Side-chain replacements in a minibinder against a stress-response A/B barrel protein

The binder covered a largely nonpolar stretch of β-sheet, bordered by polar and charged side chains from the strands, neighboring loops and a short helical turn. This surface belonged to a stress-response A/B barrel domain-containing protein from Pleosporomycetidae. All structures and binding outcomes described here were computed, not measured.

Target sequence: MPQIQRLTLFKIPDAADLDQALAAYAKLEANNQKDGKPYILQMKAYKLHEDERSQGYTLAARTVFASLDDMKYYDNDCPAHGELKATVKPLIKGGPPLVLYMDF

Starting binder sequence: SAMAERWWEQFEEFAKAEGVEMDEEIREKAWKMVESLAEVLEERREGGDEDEDEVEAKAYIALRVLALIVKDEVEEREKAQQ

Modelled complex:
Amino acid sequence: MPQIQRLTLFKIPDAADLDQALAAYAKLEANNQKDGKPYILQMKAYKLHEDERSQGYTLAARTVFASLDDMKYYDNDCPAHGELKATVKPLIKGGPPLVLYMDF
Amino acid sequence: SAMAERWWEQFEEFAKAEGVEMDEEIREKAWKMVESLAEVLEERREGGDEDEDEVEAKAYIALRVLALIVKDEVEEREKAQQ
């Protein structure tokens, strides 16, 4: 079965807030658990170079899951992801995150 | 699709700018990611309020991210072989 690659792009204009969001992804990597085990197969966040065509997106996060079920758990049940959302949501300006996912 | 082929050309420019050299295995994976991205973004245009310019702007940034991902994969693969 194919893995799922997820890209989540954020409009976080303040540099200190961007560093805070990067730290939140480091915590997600350390703390993500499903049935007591880490389940996110790959995770990295990227700062994006400033570019007028980027429409204010400044951070991209890549998460890879073994299955759609694991991604549904990530969205609905994962406490570590819940903590990340609480940290990052106030930092976002100018529109919601762009979420794209695909077979990997 | 014609959209995926055009965005593939843009992806190749971004990958080249990052100094990425792709063998056939990496190239095939990258193509599938670009193709899947195109399908996802076309679905947003057809089913939502996003116009063609909005979709193109999102494609531009998503393709830059894909180039960074492929760069990481190439670098990790090379380190594992050393």
């Amino acid at each position: 079965m194919p893995q799922i690659q997820r890209l989540t792009l954020f409009k976080i204009p303040d540099a200190a807030d961007l560093d805070q969001a990067l730290a939140a992804y480091a915590k997600l990597e350390a703390n993500n658990q499903k049935d007591g085990k880490p389940y996110i197969l790959q995770m990295k966040a990227y700062k994006l170079h400033e570019d007028e065509r980027s429409q204010g997106y400044t951070l991209a996060a890549r998460t890879v899951f073994a299955s759609l079920d694991d991604m549904k758990y990530y969205d609905n049940d994962c406490p570590a992801h819940g903590e990340l959302k609480a940290t990052v949501k106030p930092l976002i300006k100018g529109g919601p995150p762009l979420v794209l996912y695909m077979d990997f | 699709s014609a959209m995926a082929e055009r965005w593939w050309e843009q992806f190749e420019e971004f990958a080249k700018a990052e100094g990425v050299e792709m063998d056939e295995e990496i190239r095939e994976k990258a193509w599938k990611m670009v193709e899947s991205l195109a399908e996802v973004l076309e679905e947003r245009r057809e089913g939502g309020d996003e116009d063609e310019d909005e979709v193109e702007a999102k494609a531009y940034i998503a393709l830059r991210v894909l180039a960074l991902i492929v760069k990481d994969e190439v670098e990790e693969r090379e380190k594992a072989q050393q």

The 82-residue binder met the target through its second and third helices. Each variant was built on, and compared with, the best design up to that point, called the parent. Target residues are identified as such, and all others belong to the binder.

The first variant carried phenylalanine in place of Val40, which lay against target Leu100 from helix 2, and leucine in place of Ala57, which met target Gln55 from helix 3. It was predicted to bind more weakly. Both new side chains kept those partners and Phe40 also reached target Tyr101, but Leu41 lost target Leu100. The added bulk may have displaced neighboring packing.

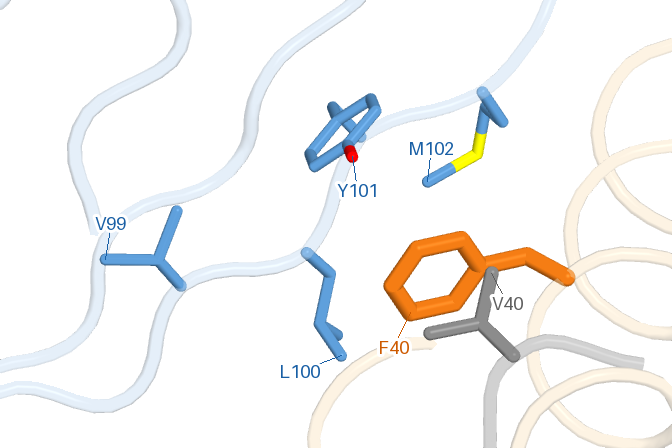
Phenylalanine in place of Val40 near target Leu100 and Tyr101, with the old side chain gray, the new one orange and target residues blue. The close-ups each come from a single predicted structure, whose polar contacts are dashed; the description keeps to bonds found in a majority of the models.

In helix 2, glutamate in place of Met33 and glutamine in place of Leu41 altered residues that touched target Phe104 and Leu100, respectively. The calculation strongly disfavored the pair. Glu33 contacted target Met102 and Phe104 and hydrogen-bonded to the backbone of target Asp103, but sat near that residue's negative charge. Gln41 had no lasting partner, and Ser36 and Val40 lost their packing. Repulsion and poorer nonpolar coverage probably outweighed contacts gained elsewhere.

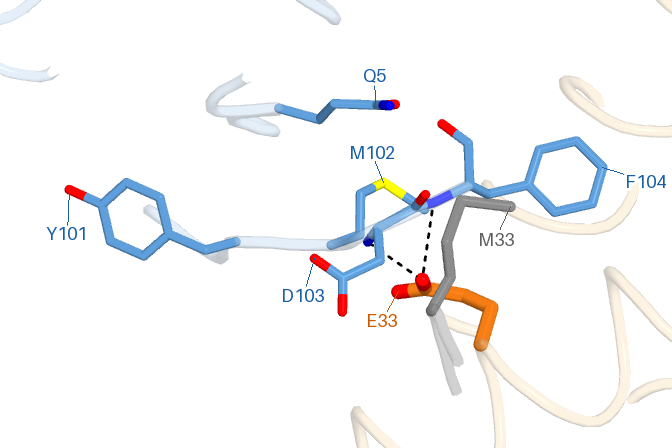
Glutamate in place of Met33, beside target Met102, Asp103 and Phe104.

Isoleucine in place of Leu68 was combined with leucine in place of Asp72. Both original helix 3 residues rested on target Tyr46, and Asp72 also hydrogen-bonded to it and formed a salt bridge with target Lys44. Predicted binding was far worse, and the binder could not be placed reliably. Leucine can make neither polar bond, a plausible cause, although the change at 68 may have contributed.

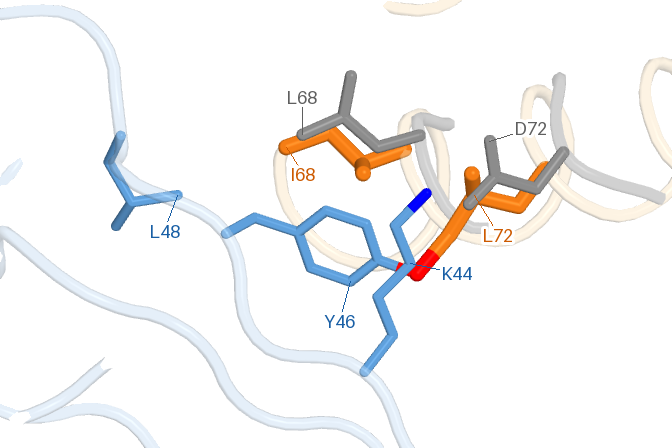
Leucine in place of Asp72 and isoleucine in place of Leu68, with target Lys44 and Tyr46.

Another variant had serine in place of Ala57, next to target Gln55, and threonine in place of Glu73, which grazed target Arg62 and Phe104. It was computed to be unfavorable. Ser57 only brushed target Gln55, Thr73 made no steady contact, and Val40 lost target Leu100, suggesting a looser fit.

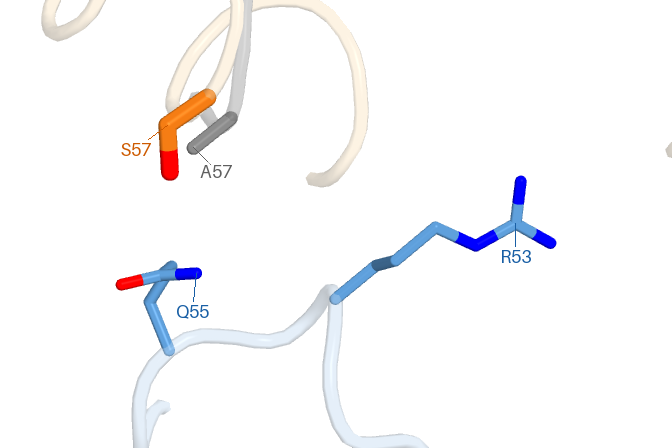
Serine in place of Ala57, near target Arg53 and Gln55.

Helix 2 next received tyrosine in place of Met33, the partner of target Phe104, and aspartate in place of Leu37, which lightly touched target Leu100. The combination was predicted to destabilize the complex greatly. No dependable binding geometry emerged. Burying a carboxylate against the nonpolar sheet could be costly, as could fitting in the larger ring.

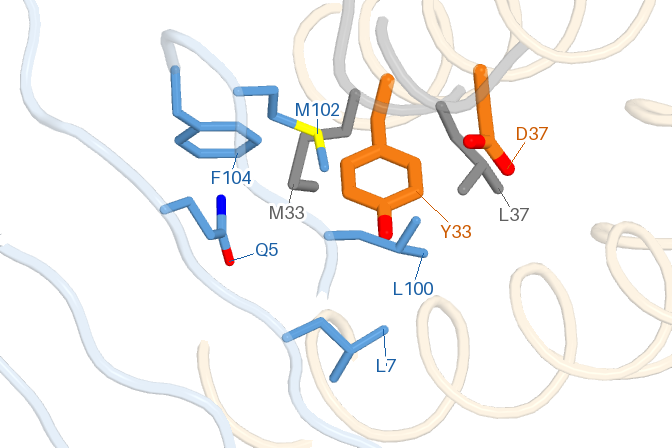
Tyrosine in place of Met33 and aspartate in place of Leu37, with target Leu100, Met102 and Phe104.

Phenylalanine in place of Leu41, beside target Leu100, accompanied arginine in place of Tyr60, a helix 3 residue that lay against and hydrogen-bonded to target Asp51 and Arg53. Predicted binding was essentially unchanged, and the parent was kept. Phe41 retained target Leu100, whereas Arg60 found no stable partner. A new hydrogen bond from Glu18 to target His49 may have helped offset the loss.

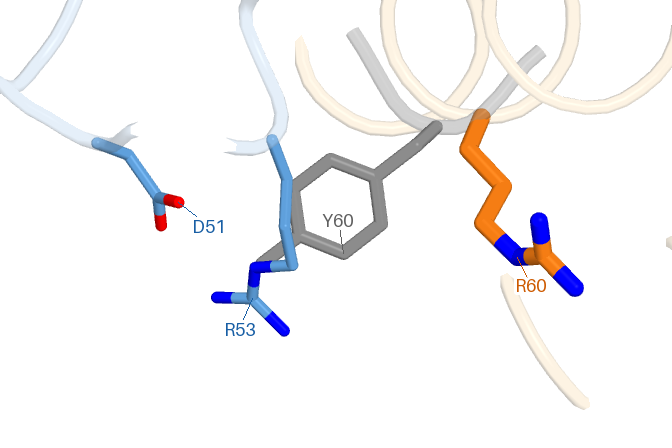
Arginine in place of Tyr60, with target Asp51 and Arg53.

Glutamate in place of Ile61 was tested with leucine in place of Ile69, both in helix 3. Ile61 nestled among target Leu9, Leu48, Ser54 and Tyr57, while Ile69 met target Tyr46 and Arg62. The variant was heavily disfavored by the calculation. Its position on the target was uncertain, but a charge in the mostly nonpolar site around residue 61 seemed the likelier cause.

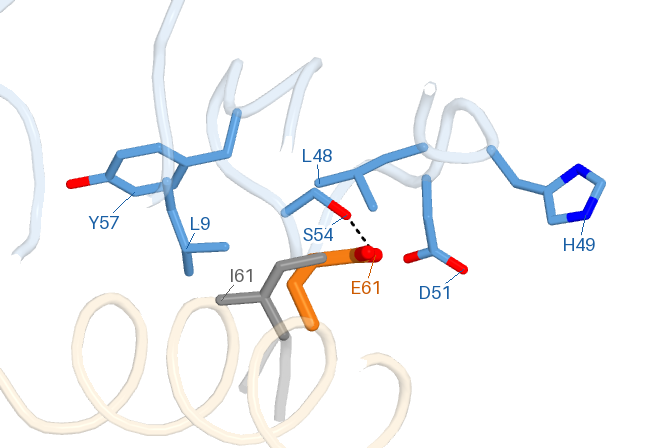
Glutamate in place of Ile61, among target Leu9, Leu48, Ser54 and Tyr57.

Glutamate in place of Asp53 lengthened a helix 3 side chain that had no regular contact with the target. This variant was predicted to bind more tightly and became the parent. Glu53 likewise had no partner, but the backbone of Ala57 gained a hydrogen bond to target Gln55. The effect was presumably indirect, perhaps because glutamate suits a helix better than aspartate does.

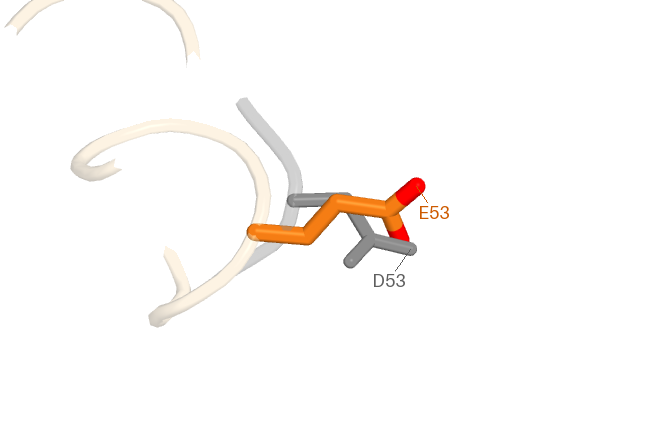
Glutamate in place of Asp53, with no target residue close enough to be drawn.

Glycine in place of Ala57 then removed the methyl group from the residue whose backbone bonded to target Gln55. The calculation showed no clear preference, so the parent stood. Gly57 only skimmed target Arg53 and Gln55, while Ile61 traded target Leu48 for target Gln55, changes that apparently balanced out.

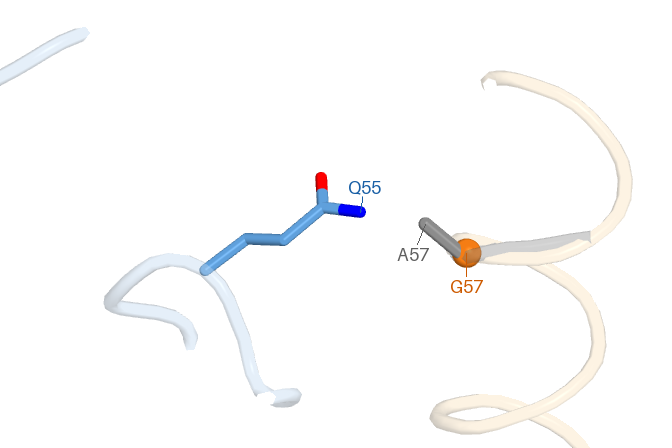
Glycine in place of Ala57, beside target Gln55.

Arginine in place of Ala57, again at the backbone link to target Gln55, was paired with glycine in place of Ala62, which was in faint contact with target Leu100. The result was computed to be highly unfavorable. Arg57 kept the backbone bond and added packing and hydrogen bonding with target Gln55, although Tyr60 no longer rested on target Asp51. These contacts hardly explained so large a decline. Gly62, now without a partner, may have weakened helix 3.

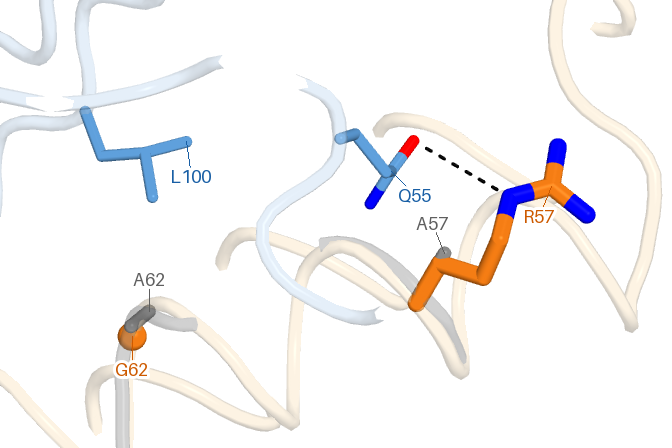
Arginine in place of Ala57 and glycine in place of Ala62, with target Gln55 and Leu100.

Glutamine in place of Arg44 came with methionine in place of Leu68. From helix 2, Arg44 hydrogen-bonded to the backbone of target Val99 and leaned on target Leu100, while Leu68 touched target Tyr46. Weaker binding was predicted. Met68 preserved its contact, but Gln44 lost the hydrogen bond, probably for lack of reach, and Ile61 parted from target Leu48.

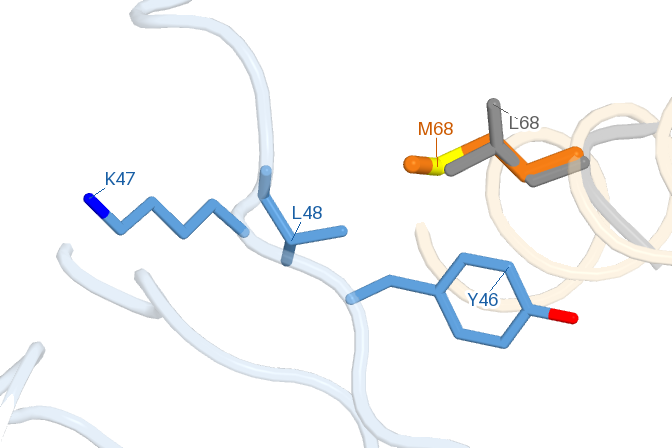
Methionine in place of Leu68, near target Tyr46, Lys47 and Leu48.

Isoleucine was introduced in place of both Tyr60, the partner of target Asp51 and Arg53, and Leu66, which just reached target Gln5 and Leu7 from helix 3. The calculation disfavored this variant. Ile60 scarcely met target Arg53, and Ile66 had no persistent contact. New hydrogen bonds from Glu18 and Ser36 apparently failed to compensate, and two β-branched residues may also have strained the helix.

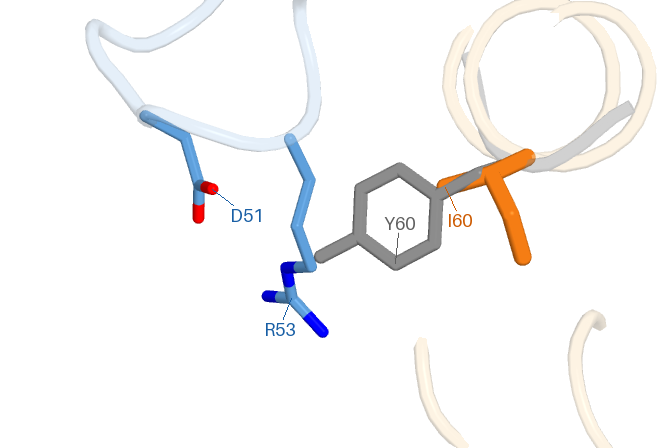
Isoleucine in place of Tyr60, with target Asp51 and Arg53.

Asparagine in place of Ser36, which sat against target Met102 in helix 2, was combined with glycine in place of Ala57, the backbone partner of target Gln55. The pair was predicted to stabilize the complex and was carried forward. Asn36 kept target Met102 and hydrogen-bonded to the backbone of target Asp103, while Leu37 also settled onto target Met102. Because Gly57 alone had been neutral in the same parent, the longer polar side chain at 36 probably supplied the gain.

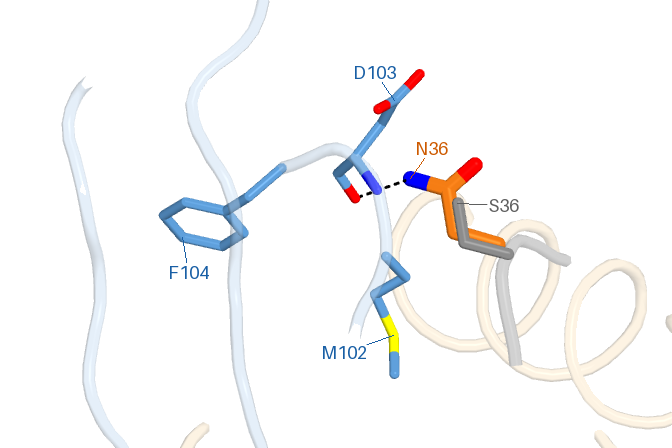
Asparagine in place of Ser36, alongside target Met102, Asp103 and Phe104.

Phenylalanine in place of Leu37 enlarged a side chain now resting on target Met102. The variant was predicted to bind much more weakly. The ring lay on target Leu100 instead, Leu41 and Arg44 lost their packing there, and Val40 lost target Met102. It appeared to crowd its helix 2 neighbors off the strand.

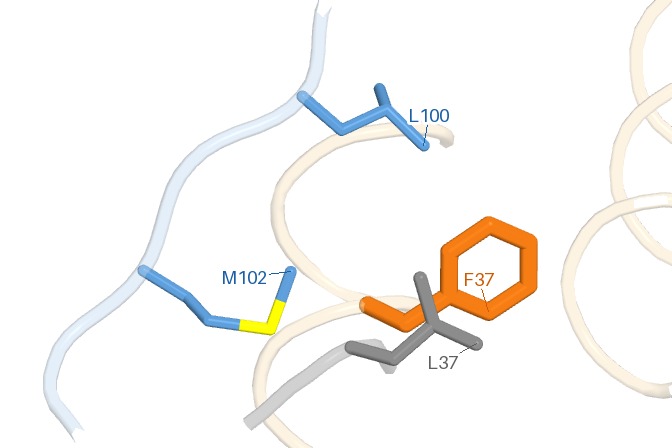
Phenylalanine in place of Leu37, with target Leu100 and Met102.

Lysine in place of Glu18, a helix 1 residue marginally touching target His49, was joined by glutamate in place of Asp72, the partner of target Lys44 and Tyr46. The calculation strongly disfavored them. Lys18 made no steady contact, and Glu72 kept the salt bridge and hydrogen bond without the close packing. Leu37, Val40 and Leu41 also lost contacts, so either the charge reversal or the longer acid may have shifted the binder.

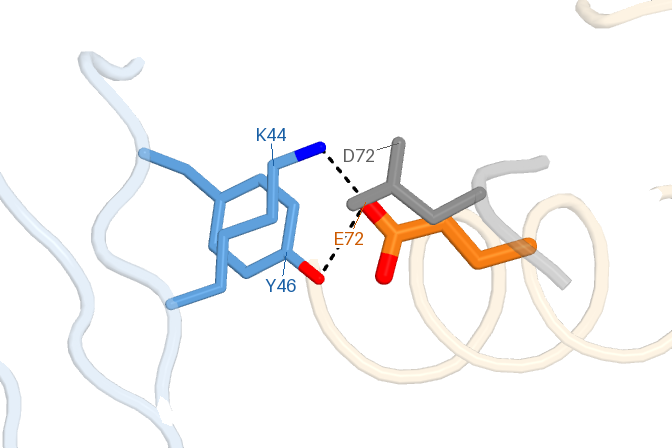
Glutamate in place of Asp72, facing target Lys44 and Tyr46.

Glutamine in place of Tyr60 and tryptophan in place of Ile61 changed adjacent residues. The former had engaged target Asp51 and Arg53, and the latter target Leu9, Ser54, Gln55 and Tyr57. Far worse binding was predicted, with no trustworthy arrangement of the complex. Tryptophan may have been too large for the site, though its effect could not be separated from removal of the tyrosine.

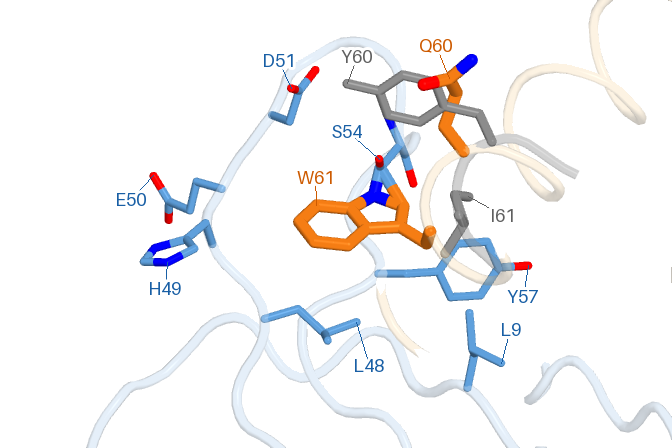
Tryptophan in place of Ile61 and glutamine in place of Tyr60, near target Leu9, Asp51, Ser54 and Tyr57.

Glutamine in place of Arg64 was paired with phenylalanine in place of Leu66, both in helix 3. Arg64 hydrogen-bonded to target Ser54 and the backbone of target His49, whereas Leu66 only grazed target Gln5 and Leu7. This variant was predicted to bind better and became the parent. Gln64 kept the bond to target Ser54, and Phe66 lay across target Leu7 and Met102, although Leu41 and Arg44 slipped off target Leu100. Fuller coverage of the sheet by the ring was a plausible reason, but neither replacement was tested alone.

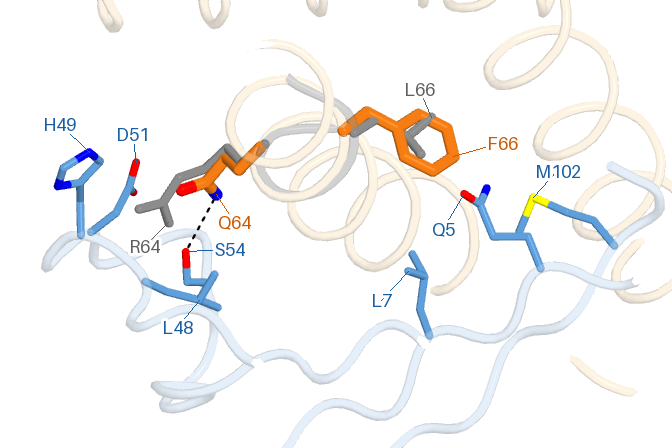
Glutamine in place of Arg64 and phenylalanine in place of Leu66, with target Leu7, His49, Ser54 and Met102.

Alanine in place of Ile61 shortened the side chain held among target Leu9, Ser54, Gln55 and Tyr57. It was predicted to destabilize the complex severely. Ala61 reached only target Ser54 and Tyr57, and the helix 2 contacts rearranged, costing Asn36 its hydrogen bond. An underfilled site probably changed how the whole binder sat.

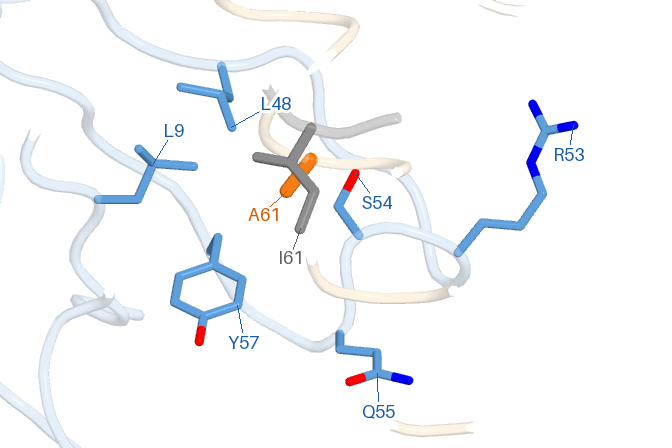
Alanine in place of Ile61, among target Leu9, Ser54, Gln55 and Tyr57.

The best design overall carried Asn36, Glu53, Gly57, Gln64 and Phe66. It was predicted to bind far better than the starting design, and its interface was modelled with confidence.

Final binder sequence: SAMAERWWEQFEEFAKAEGVEMDEEIREKAWKMVENLAEVLEERREGGDEDEEEVEGKAYIALQVFALIVKDEVEEREKAQQ

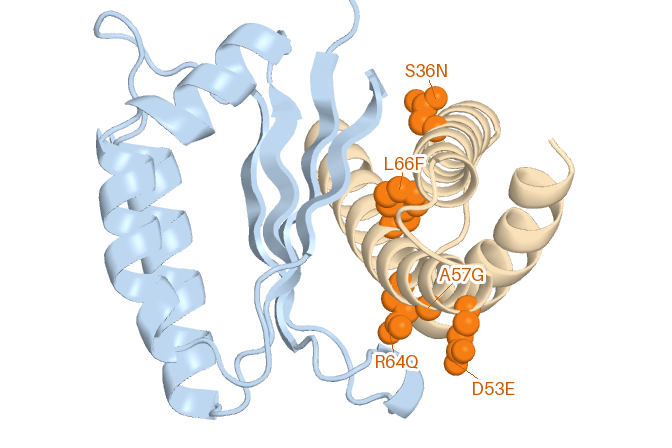
The final complex, with the target pale blue, the binder pale orange and side chains that differ from the start as orange spheres.

The predictions favored a closely fitted nonpolar center on helix 3. Position 61 called for a medium-sized hydrophobic side chain such as isoleucine, accompanied by Val65 and Phe66 over target Leu7 and by Leu68 and Ile69 on target Tyr46. On helix 2, the preferred design covered target Met102 and Phe104 with the moderately sized Met33, Leu37 and Val40. Around this center, the calculation favored polar groups of suitable reach: Asn36 and Arg44 for the backbone of target Asp103 and Val99, Gln64 for target Ser54, and Asp72 for target Lys44 and Tyr46. Tyr60 suited target Asp51 and Arg53, though one variant lost it without a net penalty, and Glu53 helped without direct contact.

The predictions argued most directly against shrinking residue 61 to alanine or enlarging residue 37 to phenylalanine. Less certainly, because the evidence came from paired replacements, they also disfavored acids at 33, 37 or 61, large rings at 40 or 61, glycine at 62, and giving up Arg44 or Asp72.